# Side-chain changes in a minibinder against a thioredoxin family protein

The target is a thioredoxin family protein from Campylobacterales. The binder covers a strand, the loops around it and one face of a neighboring helix, a surface that mixes nonpolar side chains, charges and exposed backbone.

Target sequence: MKRLSVLLFLLMFVVACSQNEEKKNNSQETNAIIKMSNIDKIYSNYKEAFLAAQKNNKPVFILFSTKYCRWCKKLKETTLKDKEVIKYLNNDFIVLLLDKNYSSYPLRYNVTAVPTVYITNKDEKVFTSIIGYHKNPHDYIKWFNYVKTELSH

Starting binder, 66 residues: QHHETEAERERRLPRLIPKFIQTFQLVVKQNLKAGDPQVIRAQGAFLLEKAESDDPDDEIEHEVQQ

Backbone model:
């Protein structure tokens, strides 16, 4: 694959980031739903997820993926199926699943590798980003605990 | 739970160290516009802890978009 094409594409987005325009229309977000069994509610629209986060006073777990990403698939099918991870995601987080290329989201996230997780508060402030497929589910649970501790103050 | 031996770790580490370095570079790049250097610091400490771990489940993989 040609790495130079990705770099040029990213440079164009960085230059345009001062406009804060959303990247893609929402119709493809609803059609690109990825199976994550045992998660009770998965949002695919950025604005709807954050409205729900504010309404329910919850942080947001944002997973960026693409359609043909093998490590994204492995993350969804293995690590994110850990029973403790699922318990946190169902009880304590708004879960938002975005396609890096086709979903609408603020360009400041600057996603260049997938899978990428951002964990934010309800007002879009980032607590952390977890980049890549992590085989160990405790790599996610540690941050879930951190976020819950931060929000209790 | 089987912790890996030192010999197994020495075979694994040369493959993992470039991946950890690349992952941290992505953390920096993807969080510069978020404006919170604490995210970068916390992820750096976390990735260093994983590089020092002898847990065979400490595997990280990603696809850089091209």
């Amino acid at each position: 694959m040609k790495r130079l094409s990705v770099l040029l594409f990213l440079l164009m987005f960085v230059v345009a980031c001062s406009q804060n325009e959303e990247k893609k229309n929402n119709s493809q977000e609803t059609n690109a739903i990825i199976k994550m069994s045992n998660i009770d509610k998965i949002y695919s629209n950025y604005k709807e997820a954050f409205l729900a986060a504010q309404k329910n006073n919850k942080p947001v777990f944002i997973l960026f993926s693409t359609k043909y990403c093998r490590w994204c698939k492995k993350l969804k099918e293995t690590t994110l199926k850990d029973k403790e991870v699922i318990k946190y995601l169902n009880n304590d987080f708004i879960v938002l699943l975005l396609d890096k290329n086709y979903s609408s989201y603020p360009l400041r996230y600057n996603v260049t590798a997938v899978p990428t997780v951002y964990i934010t508060n309800k007002d879009e402030k980032v607590f952390t980003s977890i980049i890549g497929y992590h085989k160990n589910p405790h790599d996610y649970i540690k941050w879930f605990n951190y976020v819950k501790t931060e929000l209790s103050h | 739970q089987h912790h890996e031996t030192e010999a197994e770790r020495e075979r694994r580490l040369p493959r993992l160290i470039p991946k950890f370095i690349q992952t941290f570079q992505l953390v920096v790049k993807q969080n510069l516009k978020a404006g919170d250097p604490q995210v970068i610091r916390a992820q750096g400490a976390f990735l260093l802890e994983k590089a020092e771990s002898d847990d065979p489940d400490d595997e990280i993989e990603h696809e850089v978009q091209q």

Binder helix 1 lies against target I131, helix 2 covers target W143, and an extended tail runs along the target's loops. All structures and affinity changes here are computed, not measured at the bench. Each variant is compared with its parent, the best design so far.

## E to T at position 63

Changing E to T at position 63 lowers predicted affinity. In the parent, this tail glutamate rests on target C69 and W71 and hydrogen bonds to the backbones of R70 and V114. The variant cannot be placed reliably; threonine may be too short to reach target R70.

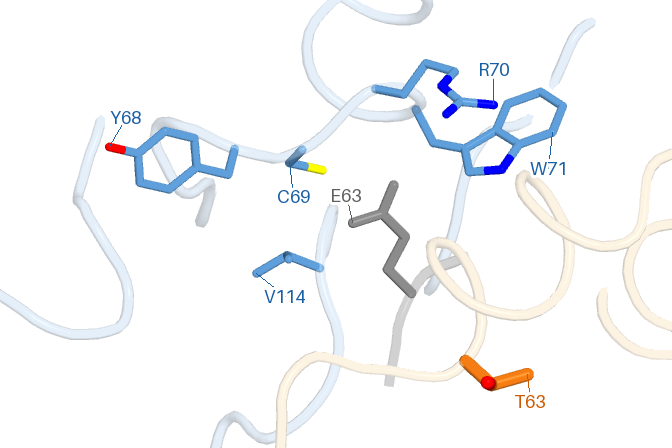
E (gray) to T (orange) at position 63, with target C69, R70, W71 and V114 in blue. Here and below, any dashes link polar atoms that lie close in one sampled model; the text goes by what most predictions agree on, which may be fewer bonds.

## V to T at position 27

Predicted affinity is lower with V to T at position 27. The helix 1 valine touches target I131. Threonine has a similar shape but swaps a methyl for a hydroxyl, probably a poor neighbor for isoleucine, though the variant's binding mode is uncertain.

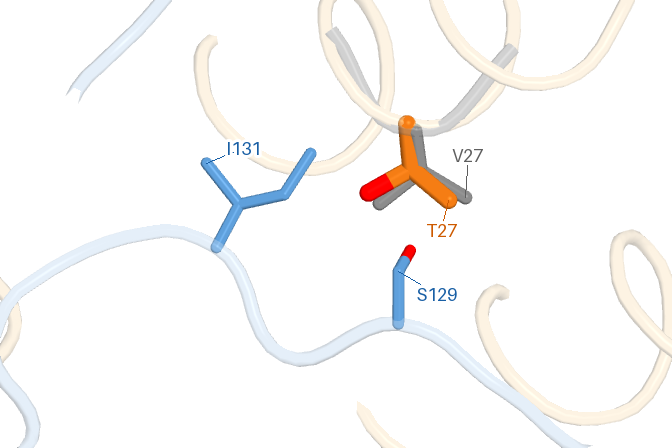
V to T at position 27, beside target S129 and I131.

## Q to L at position 65

Q to L at position 65 gives higher predicted affinity and becomes the parent. Leucine keeps the tail's contacts with target K100, T112 and V114, including the backbone hydrogen bond to T112, and also reaches T66. A nonpolar side chain seems to suit the carbon-rich parts of these residues.

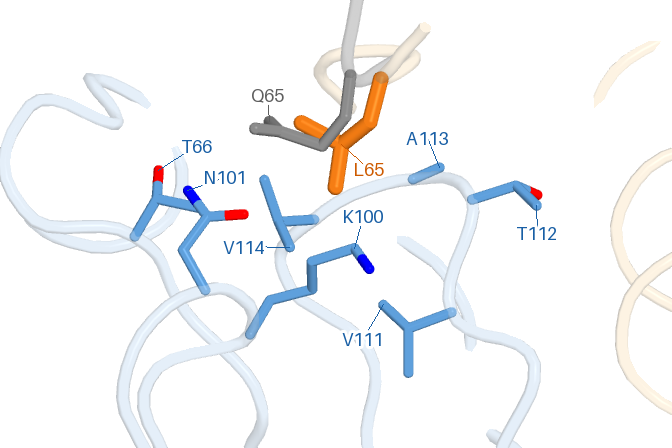
Q to L at position 65, among target T66, K100, T112 and V114.

## Q to K at position 38

With Q to K at position 38, predicted affinity drops. The helix 2 glutamine has no consistent partner, whereas lysine forms a salt bridge with target E150, and binder V39 picks up target F127. These added contacts do not explain the loss, although exposed salt bridges often contribute little.

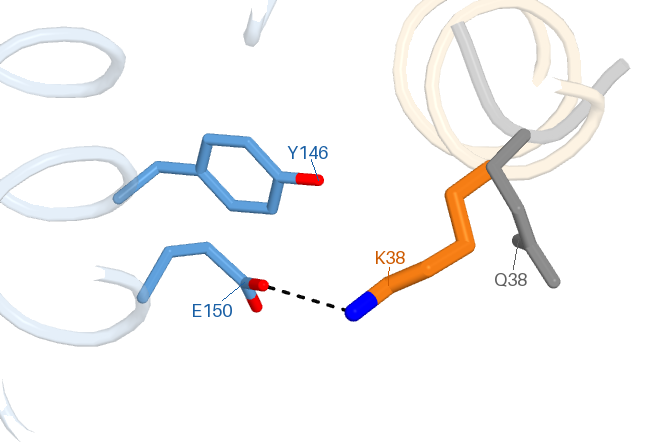
Q to K at position 38, with target Y146 and E150.

## F to R at position 46

F to R at position 46 makes predicted affinity much lower. Phenylalanine extends from helix 2 onto D139, K142 and W143 of the target helix. No reliable arrangement emerges for the variant, plausibly because arginine removes the ring and brings a positive charge near target K142.

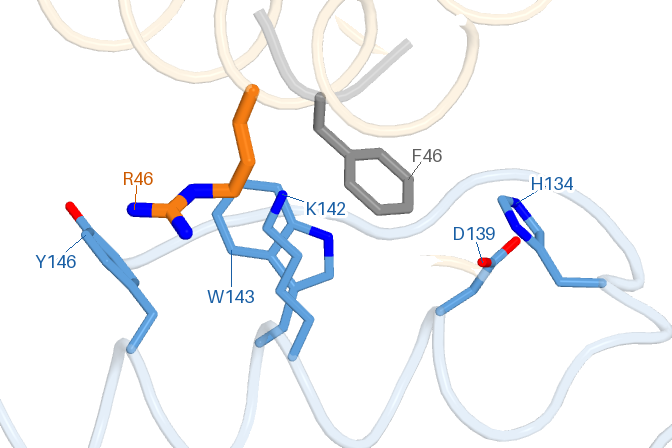
F to R at position 46, overlaid on the parent's pose near target D139, K142 and W143.

## L to H at position 26

The variant with L to H at position 26 has lower predicted affinity. Leucine, on helix 1, sits against target A113 and I131. The more polar histidine likely matches this greasy patch less well, but its contacts cannot be assigned with confidence.

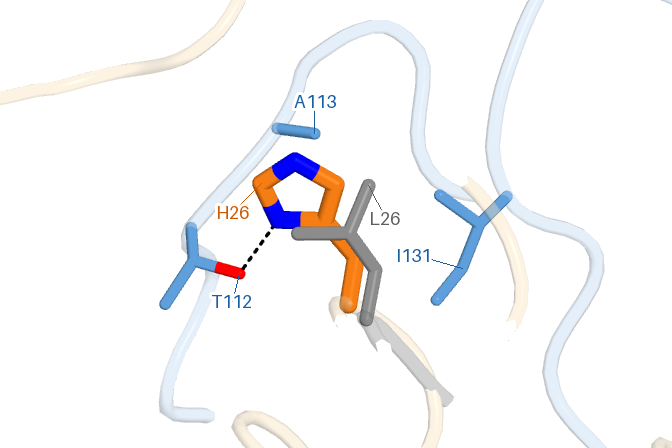
L to H at position 26, near target A113 and I131.

## E to M at position 63

Predicted affinity falls sharply for E to M at position 63, and the binder's placement becomes uncertain. Methionine is long enough to lie along target C69 and W71 but cannot reproduce glutamate's hydrogen bond to the R70 backbone. Together with threonine, it suggests that both reach and a polar tip matter.

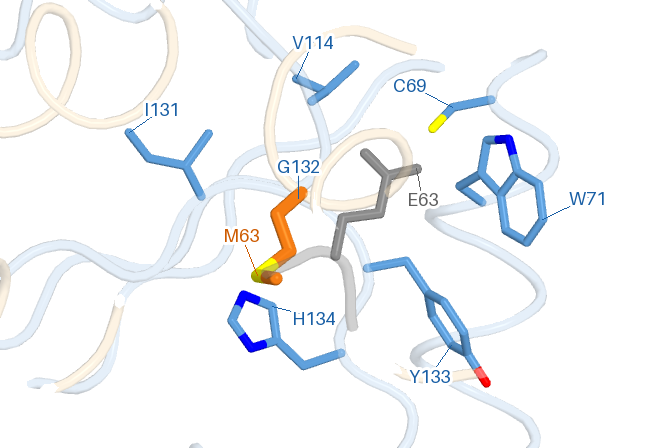
E to M at position 63, with target C69, W71, V114 and Y133.

## D to N at position 36

D to N at position 36 raises predicted affinity and is carried forward. In the loop between the binder's helices, aspartate only grazes target K125, while asparagine settles against V126. Binder Q38 gains a hydrogen bond to the target V126 backbone, and binder V39 meets target S129. Binder Q30 loses its bond to target T116 and now bonds to Y118 through its side chain instead of its backbone. Removing the charge may let this region sit closer to the target strand.

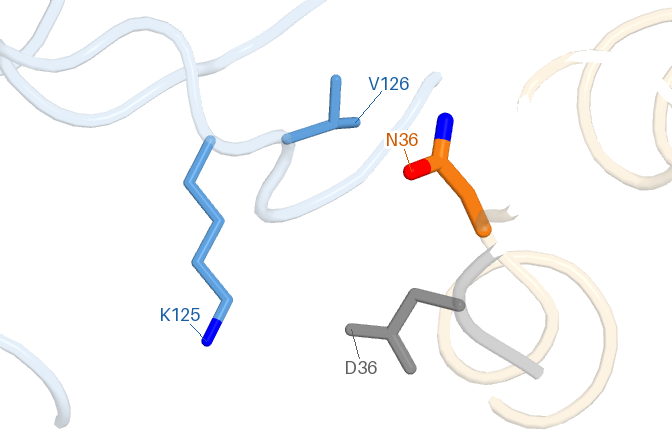
D to N at position 36, beside target K125 and V126.

## F to I at position 20

Predicted affinity is much higher with F to I at position 20, making this variant the parent. Neither residue steadily touches the target, and the only gain is a hydrogen bond from binder D58 to target N136. The contacts hardly explain so large an effect; isoleucine might improve how helix 1 fits within the binder.

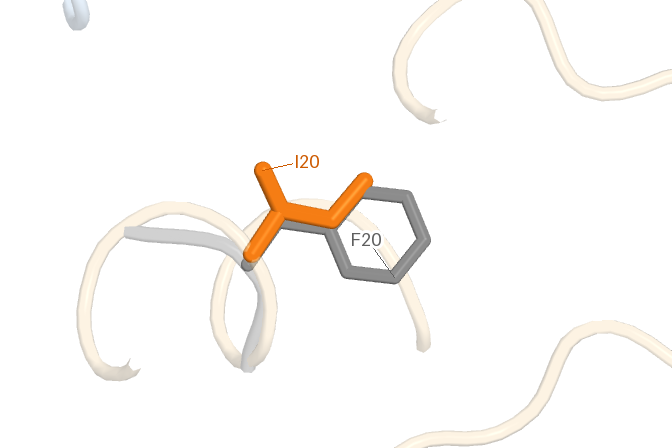
F to I at position 20, with the old binder overlaid on the new pose and no target residue close enough to draw.

## Q to K at position 43

Q to K at position 43 brings a large drop in predicted affinity. The helix 2 glutamine hydrogen bonds to target T128 and the S129 backbone while leaning on W143. Its amide can both donate and accept hydrogen bonds, whereas lysine only donates, which may be why the variant finds no dependable fit.

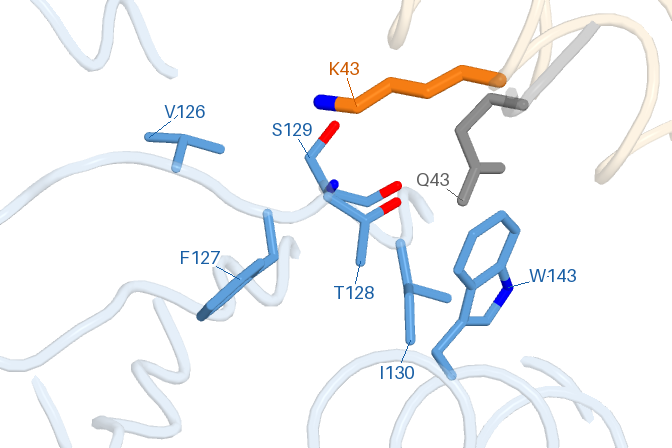
Q to K at position 43, overlaid on the parent's pose by target T128, S129 and W143.

## I to T at position 60

For I to T at position 60, predicted affinity is far lower. Both tail residues contact target H134, and binder K33, D57 and L65 even add contacts with target N110, K135 and A113, respectively. No lost contact accounts for the result, but the smaller, more polar threonine may cover the histidine ring less well.

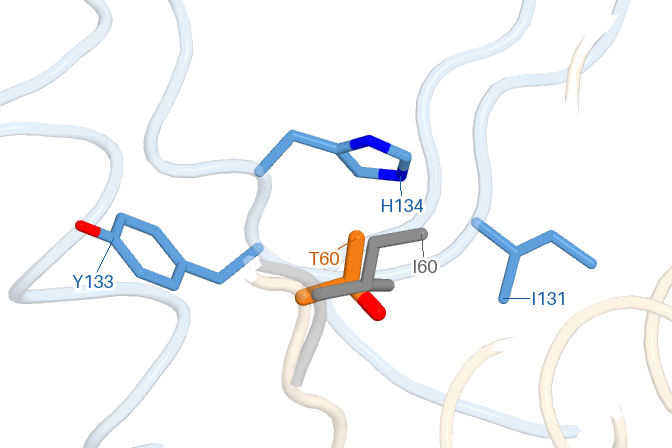
I to T at position 60, with target I131, Y133 and H134.

## L to I at position 48

L to I at position 48 lowers predicted affinity. Neither side chain has a stable target partner. Binder Q30 gains contact with target T112, while binder D57 loses its backbone hydrogen bond to target N136. The effect looks indirect, perhaps because beta-branched isoleucine is less comfortable in helix 2.

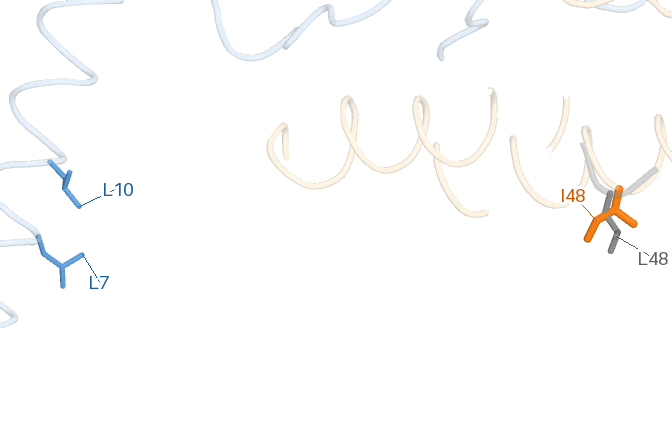
L to I at position 48, with target L7 and L10.

## K to Y at position 29

Predicted affinity declines with K to Y at position 29. Tyrosine still touches target T112, but this helix 1 position loses its backbone hydrogen bond to target N110, which binder K33 now contacts. The bulky ring may nudge the helix out of place.

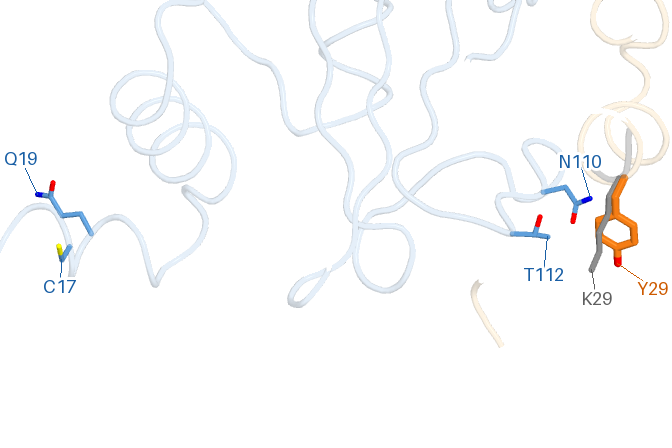
K to Y at position 29, near target Q19, N110 and T112.

## V to S at position 64

Changing V to S at position 64 yields lower predicted affinity. Both residues merely brush target T112 and A113, and binder E63 gains contact with target W71, so the contacts offer no clear reason. Valine's preference for an extended backbone may help shape the tail.

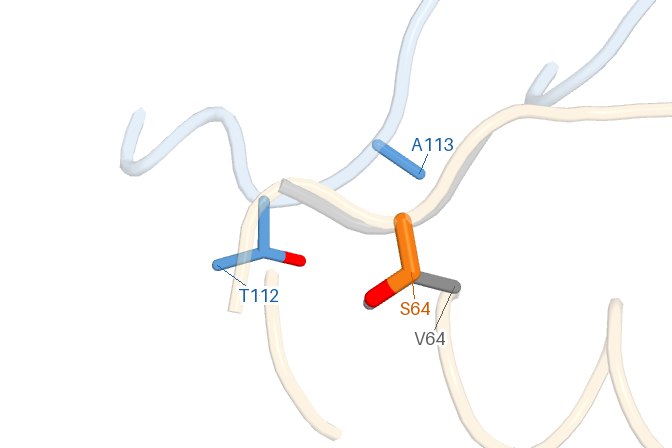
V to S at position 64, beside target T112 and A113.

## L to Q at position 65

L to Q at position 65 leaves predicted affinity much lower. Leucine lies against target K100, T112 and V114, and with glutamine restored this binder has no well-defined position. Both directions of the swap thus support a nonpolar side chain here.

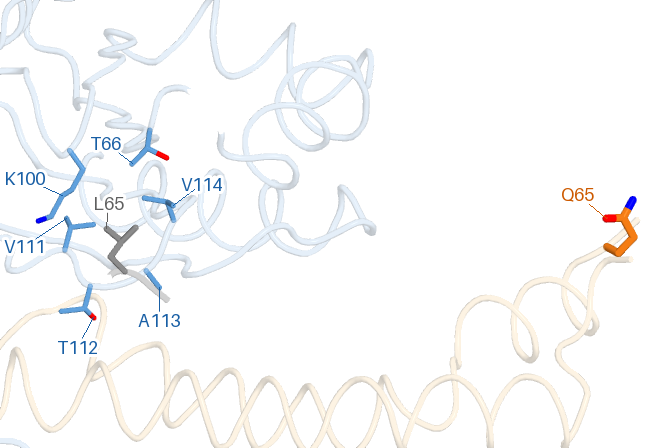
L to Q at position 65, overlaid on the parent's pose among target K100, T112 and V114.

## K to Y at position 50

After K to Y at position 50, predicted affinity is lower. The helix 2 lysine forms a salt bridge with target D139; tyrosine hydrogen bonds to that residue and rests against it. A neutral contact apparently cannot replace the charge pair.

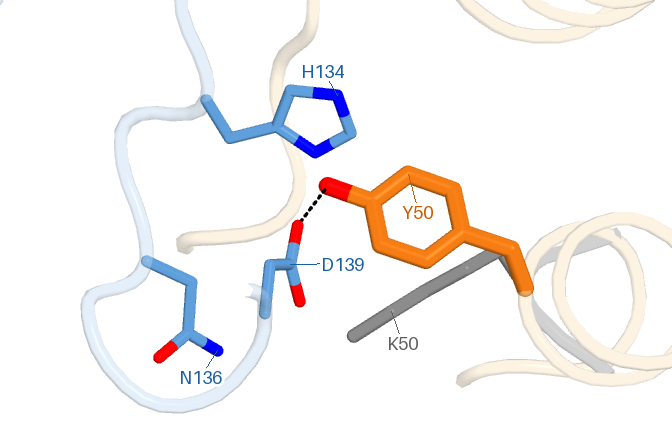
K to Y at position 50, with target H134, N136 and D139.

## E to M at position 61

E to M at position 61 cuts predicted affinity steeply. Methionine keeps the tail's contacts with target W71 and Y133, including the backbone hydrogen bond to Y133, and binder L65 adds target A113. The contacts leave the drop unexplained, though the lost charge may matter.

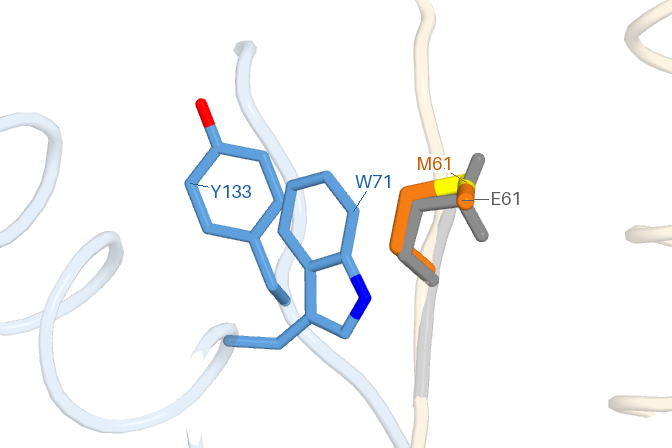
E to M at position 61, against target W71 and Y133.

## What this target wants from a binder

The best design combines F to I at position 20, D to N at position 36 and Q to L at position 65. Its predicted affinity is much higher than the starting binder's, and its interface is modelled with confidence.

Final sequence: QHHETEAERERRLPRLIPKIIQTFQLVVKQNLKAGNPQVIRAQGAFLLEKAESDDPDDEIEHEVLQ

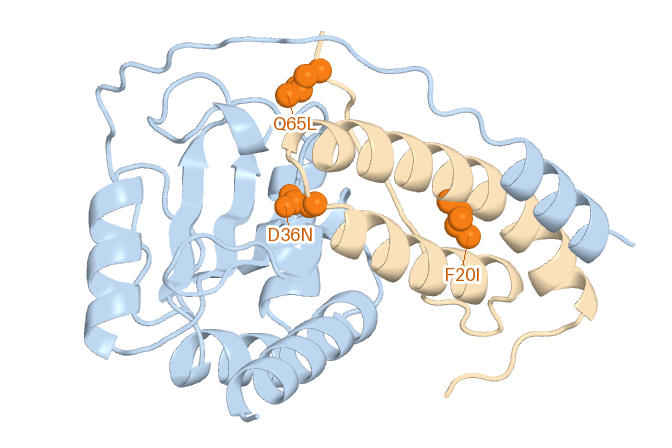
The final complex, with the target pale blue, the binder pale orange and the changed side chains I20, N36 and L65 as orange spheres.

On the binder's helices, the predictions favor nonpolar L26 and V27 against target I131, aromatic F46 against target W143, the Q43 amide at the target strand, and positive K50 opposite target D139. Neutral N36 is preferred between the helices. In the tail, which pairs with the target backbone, they favor hydrophobic residues at positions 60, 64 and 65 and glutamates at 61 and 63. Binder I20 and L48 are preferred despite lacking steady target contacts.

The predictions argue against putting polar residues on the nonpolar contacts, replacing the polar side chains at 43, 50, 61 and 63, or introducing tyrosine at 29 or lysine at 38. Extra contacts alone are a poor guide, since several variants gain them while predicted affinity falls.